Editing a minibinder against RimM

The target is ribosome maturation factor RimM from Bacillota.

Target sequence: MNRNNLLKILKNCEKNKEIVRIYLKYEDNYYYYIPIKINEEFFLGTEEEDFLLDGYSIRRIKDIKSAEPRDDLTSTIIKEEGLLENLIIPEIDLNSWENIFSSLSKINQNIIIEDEYNEEFWIGKIIDIKRDYILFKHFDADGIWSEEPIKIGYNIVTSITFNSRYVDVFSKYV

Starting binder sequence: MTPRPERDQEFLIELIAKHHGLSEALVERLLNHAREHGISLERVYAFLNAPPEGERITDAEVEAFIARYR

Every structure and outcome described here comes from a model's prediction, and none has been measured in an experiment.

The first mutant makes four edits to the binder: P3→Y, R4→Y, K18→S and R35→V. In the starting design, our initial baseline, P3 rests against the target's Y30. R4 has a backbone hydrogen bond to that tyrosine, touches target Y31 and forms salt bridges with target E47 and E49. K18 pairs with target D142, while R35 grazes target D50 and Y166. Modeling suggests that, with these edits, the binder loses much of its affinity. The model cannot place it reliably on RimM. Removing the charge pairs is a possible cause, but no single edit can be blamed.

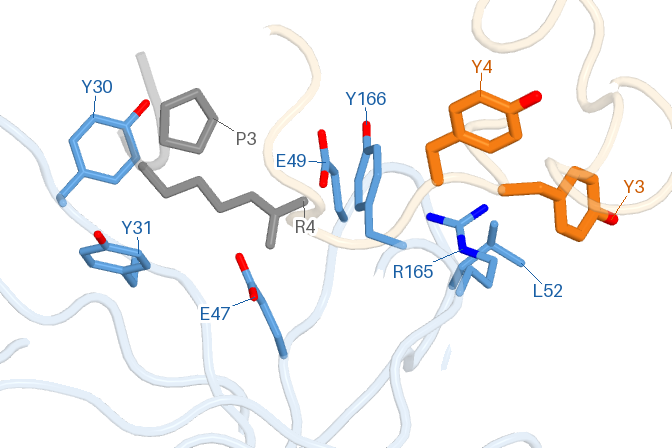
R4→Y and P3→Y are overlaid on the baseline pose near target Y30, Y31, E47 and E49, with old side chains in gray, new ones in orange and target residues in blue. These views use one predicted model apiece and draw its polar contacts as dashes; only those that persist from model to model count as bonds in the text.

Next comes E14→K, in the binder's first helix, where the glutamate lies against target A141. Following this edit, the complex shows improved predicted binding, and the mutant becomes the baseline. The lysine still touches A141. Binder L15 gains a backbone hydrogen bond to that alanine and binder R4 gains a hydrogen bond to target T161, though some contacts go, including binder K18's salt bridge. Since A141 sits between the target's D140 and D142, a positive side chain probably suits this acidic loop better than a negative one.

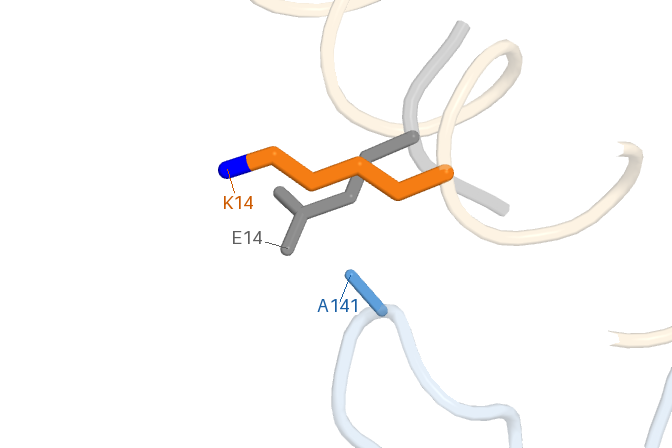
E14→K is shown beside target A141.

F11→A changes a first-helix residue that nestles among the target's F121, I123, F139, D140, A141 and F170. The substitution is predicted to reduce affinity sharply, and the baseline stands. No dependable bound arrangement emerges. The likely reason is that alanine's methyl group cannot fill the largely hydrophobic pocket occupied by the phenyl ring.

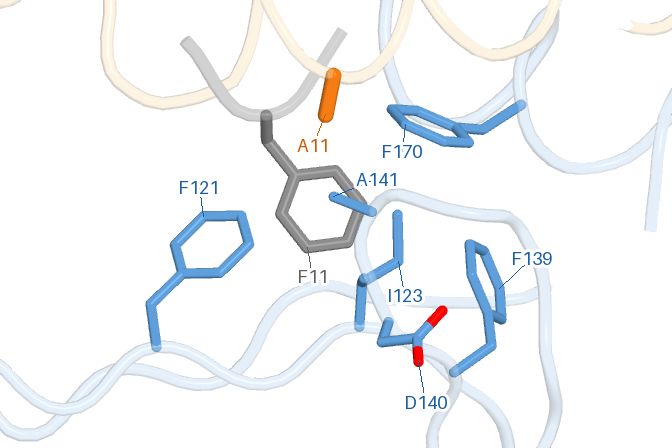
F11→A is shown among target F121, I123, F139, D140, A141 and F170.

One helical turn earlier, R7→F replaces a binder arginine that forms a salt bridge with target E114 and leans on target F121. Incorporating it is expected to reduce affinity greatly, so it is dropped. The model no longer settles on a binding position. Phenylalanine could in principle lie against another ring, but it offers nothing to a glutamate, which suggests that the polar end of the arginine matters.

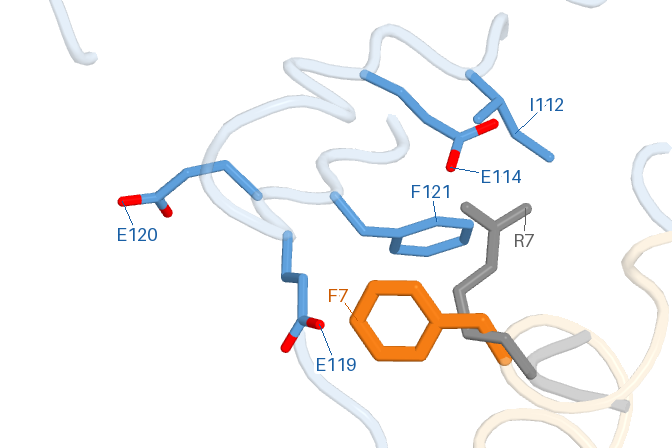
R7→F is shown with target I112, E114, E119, E120 and F121.

Another mutant combines Q9→F, I16→E, K18→R and E42→S. Binder I16 contacts target Y173 and binder K18 contacts target D142, while Q9 and E42 only brush the target's Y166 and K172, respectively. When you put these edits into the binder, predicted affinity falls steeply, and none is kept. The modeled complex is too uncertain to read contacts from. Putting a charge where isoleucine meets an aromatic ring is a reasonable suspect, although that edit is not tested alone.

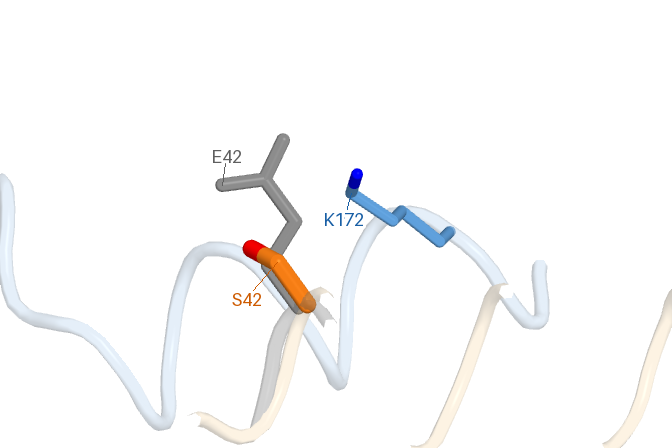
E42→S is overlaid on the baseline pose beside target K172.

In the binder's third helix, L48→F enlarges a leucine that just reaches target Y173. Modeling suggests that, upon this edit, the binder loses a great deal of affinity, so leucine stays. The phenylalanine also makes only glancing contact with Y173, but binder H20 loses its hydrogen bond and packing with that tyrosine. Farther off, binder R4 trades its bond to target T161 for a salt bridge with target E116. The larger ring may disturb how the binder's helices fit together around Y173.

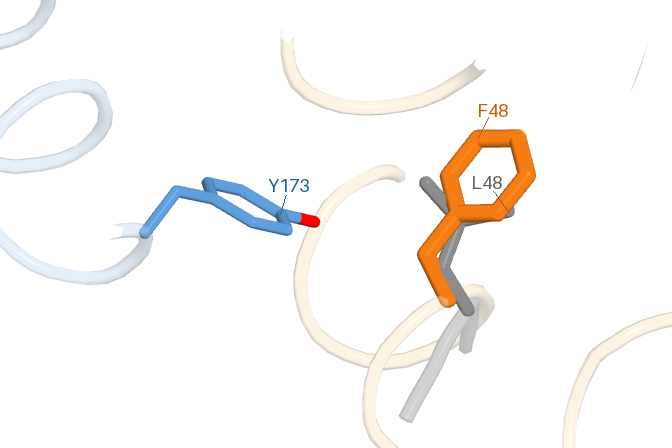
L48→F is shown beside target Y173.

R4→W, R7→V, F11→L and L48→F arrive together. In the baseline, binder R4 touches target Y31, pairs with target E47 and E114, and hydrogen bonds to target S159 and T161. Binder R7 also pairs with E114, F11 fills the hydrophobic pocket, and L48 skims target Y173. Following these edits, the complex shows severely impaired binding in the model, and the set is discarded. There is no trustworthy placement to inspect. L48→F is already costly alone, so this says little about the other edits individually.

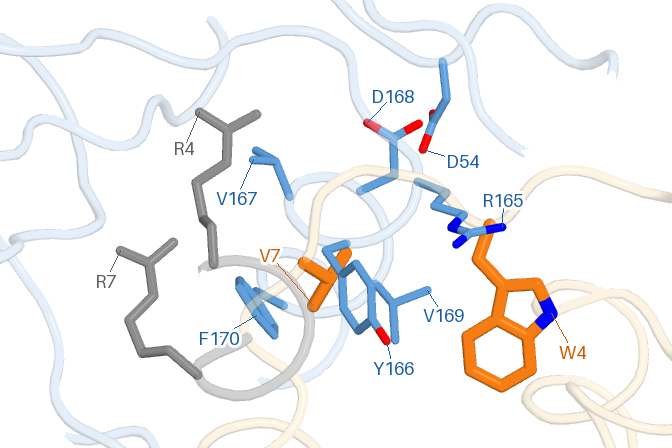
R4→W and R7→V are overlaid on the baseline pose, with target D54 and the stretch from R165 to F170.

Near the start of the first helix, P5→E replaces a binder proline that has only faint contact with target Y166. The substitution greatly enhances predicted affinity and joins E14→K in the baseline. The glutamate lies against Y166 and forms a salt bridge with target R165. These gains apparently outweigh having the negative charge of target E49 close by.

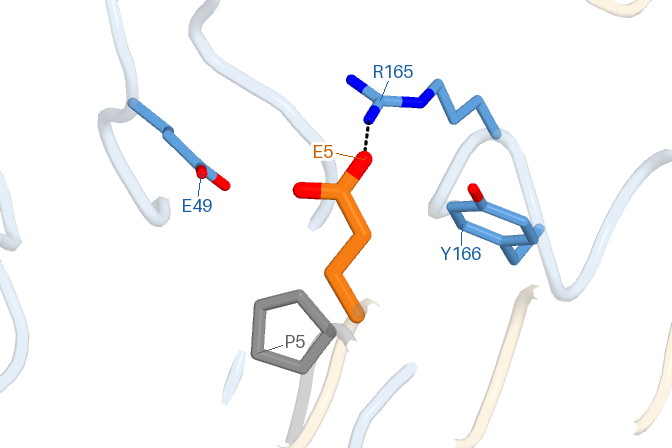
P5→E is shown with target E49, R165 and Y166.

The next mutant carries R7→K, H19→Q, S23→T and Y45→Q. Binder R7 meets target E114 and F121, H19 touches target Y173, and Y45 covers target V169, K172 and Y173. S23, in a binder loop, has no lasting contact. Incorporating the set is predicted to cut affinity heavily, and the baseline is unchanged. The new lysine pairs with target E114 and E116 but leaves F121. Binder Q19 adds a hydrogen bond to the backbone of target D142, while binder Q45 no longer reaches V169. Added polar contacts may be poor compensation for lost packing, though the edits cannot be separated.

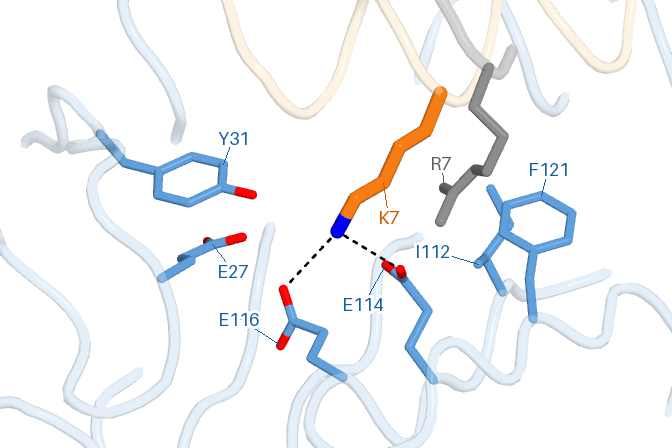
R7→K is shown with target residues including E114, E116 and F121.

R4→Q removes the charge from the binder arginine that pairs with target E47 and E114 but also sits near the target's positive R59. When you put it into the binder, computed affinity roughly holds, and the baseline keeps its arginine. The glutamine hydrogen bonds to target E114, S159 and T161, and meets target Y31 through both packing and a backbone hydrogen bond. Binder R7 picks up a salt bridge with target E116. Hydrogen bonding, perhaps with less repulsion from R59, seems able to replace the charge here.

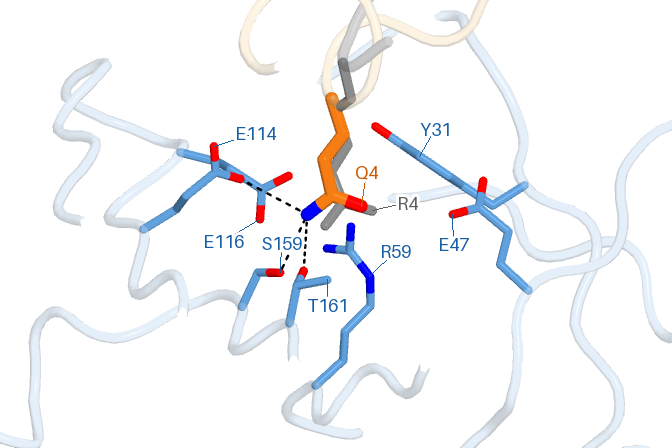
R4→Q is shown with target residues including Y31, E47, R59, E114, S159 and T161.

R4→Q then appears alongside E6→R, D8→W and A46→D. Binder R4 has the contacts just described, D8 lies against target Y166 and F170, and neither E6 nor A46 consistently touches RimM. Modeling suggests that, with these edits, the binder gains affinity, and all four enter the baseline. The tryptophan spreads across target I112, F121, T161 and Y166 and hydrogen bonds to target E114. Binder Q4 bonds to target Y31, E114 and S159, while binder R7 and R35 gain salt bridges with target E116 and E49, respectively. Since R4→Q alone is about neutral, a large ring covering a mostly nonpolar patch is an appealing explanation, but no mutant isolates it.

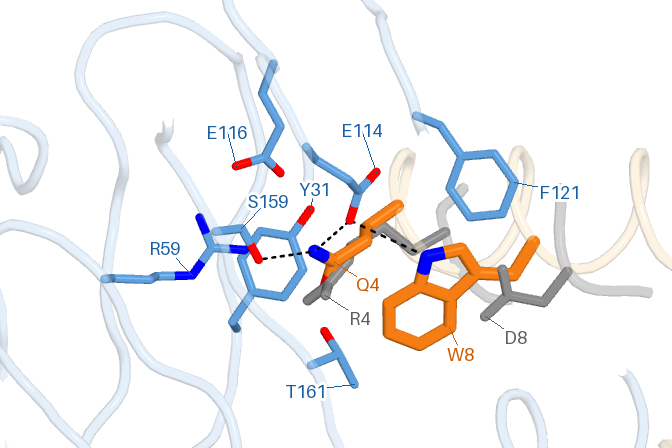
R4→Q and D8→W are shown with target residues including Y31, E114, F121, S159 and T161.

E5→M, R7→G, I16→A and Y45→L all alter interface residues. Binder E5 engages target R165 and Y166, R7 pairs with target E114 and E116, and I16 and Y45 both meet target Y173, with Y45 extending to target V169 and K172. Following these edits, the complex shows much weaker predicted binding, so they are set aside. The salt bridges at binder positions 5 and 7 vanish, and the leucine misses K172, although the alanine still touches Y173. Several losses probably add up, and glycine may also loosen the first helix.

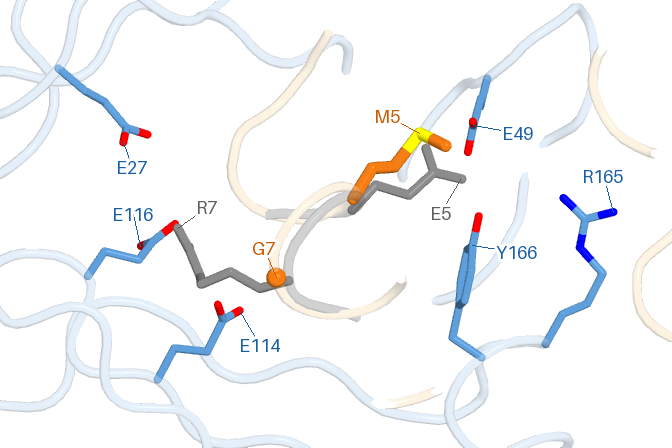
E5→M and R7→G are shown with target E27, E49, E114, E116, R165 and Y166.

R43→D reverses a charge in the binder's third helix, at a position with no persistent target contact. The substitution is about neutral for predicted affinity and is not adopted. The aspartate also stays clear of RimM, which presumably explains the tolerance.

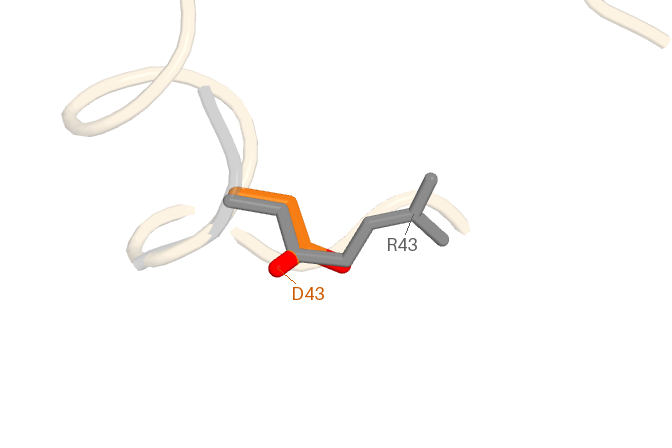
R43→D is shown with no target residue near enough to draw.

L12→V shortens a first-helix side chain that sits against target Y166, V169 and F170. Incorporating it is expected to reduce affinity, so leucine remains. Valine touches the same residues, and the contacts alone do not explain the loss. It may fit less snugly, or its branching near the backbone may suit the helix less well.

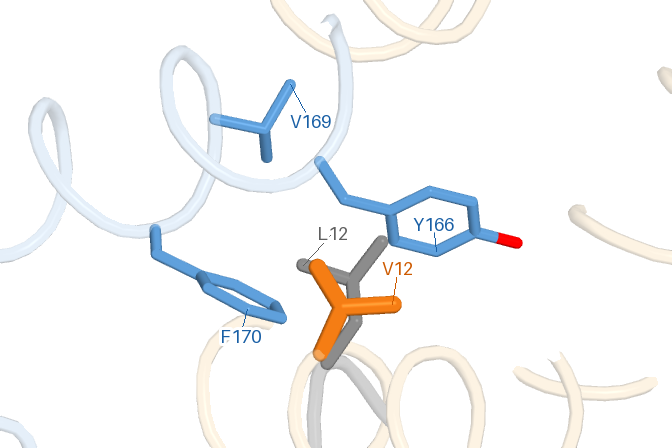
L12→V is shown with target Y166, V169 and F170.

L15→K alters a binder leucine that touches target A141, F170 and Y173 and shares a backbone hydrogen bond with A141. When you put lysine here, modeled affinity falls a long way, and the edit is rejected. The lysine hydrogen bonds to the target backbone at D142 and Y173, but the F170 contact and the bond to A141 disappear. Binder K14 also loses touch with A141. The new bonds probably cannot pay for placing a charge in a hydrophobic spot.

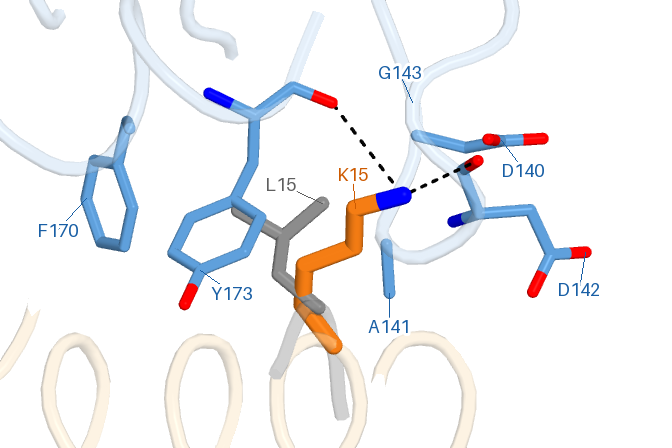
L15→K is shown with target D140, A141, D142, G143, F170 and Y173.

N49→D changes a third-helix asparagine at the very edge of contact with target Y173. Modeling suggests that, upon this edit, the binder retains about the same affinity, and the baseline stays. The aspartate makes no stable contact, so this fringe position appears to contribute little.

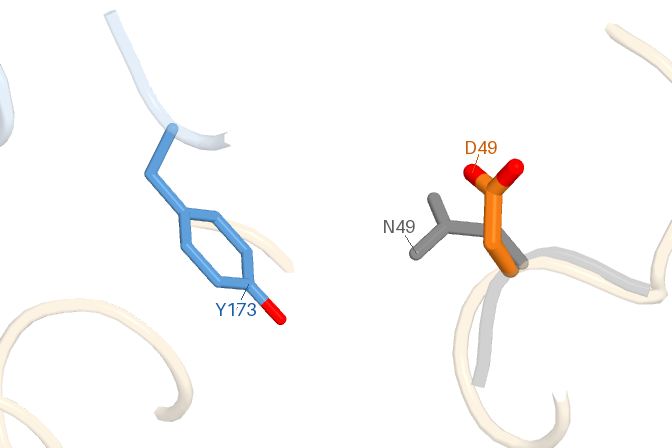
N49→D is shown with target Y173.

The best design overall carries R4→Q, P5→E, E6→R, D8→W, E14→K and A46→D. It is predicted to bind far better than the starting design, and the model is confident about its interface.

Final binder sequence: MTPQERRWQEFLIKLIAKHHGLSEALVERLLNHAREHGISLERVYDFLNAPPEGERITDAEVEAFIARYR

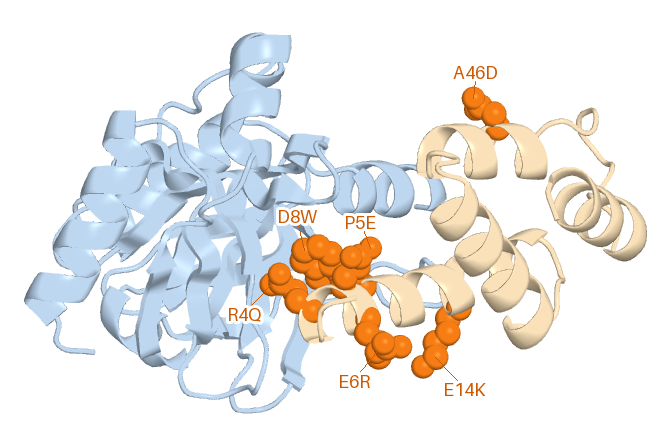
The whole final complex is shown with the target in pale blue, the binder in pale orange and side chains that differ from the start as orange spheres.

Against RimM, the predictions favor a first helix with a substantial hydrophobic face. That means phenylalanine at binder position 11 for the pocket around target F121, I123 and F139, and leucines at 12 and 15 against target F170 and its neighbors. Tryptophan at 8 extends this face, though its benefit is seen only alongside other edits. Binder I16, H19, H20 and Y45 gather around target Y173 and look worth preserving, on less direct evidence.

Around that core, the predictions favor polar side chains matched to their surroundings: glutamate at binder position 5 for target R165, arginine at 7 for target E114 and E116, and lysine at 14 beside the target's acidic loop. Position 4 accepts arginine or glutamine, both able to hydrogen bond there, while 43 and 49 tolerate aspartate. The predictions argue against shrinking the binder's F11 or L12, putting lysine in place of L15, or using phenylalanine at position 7 or 48.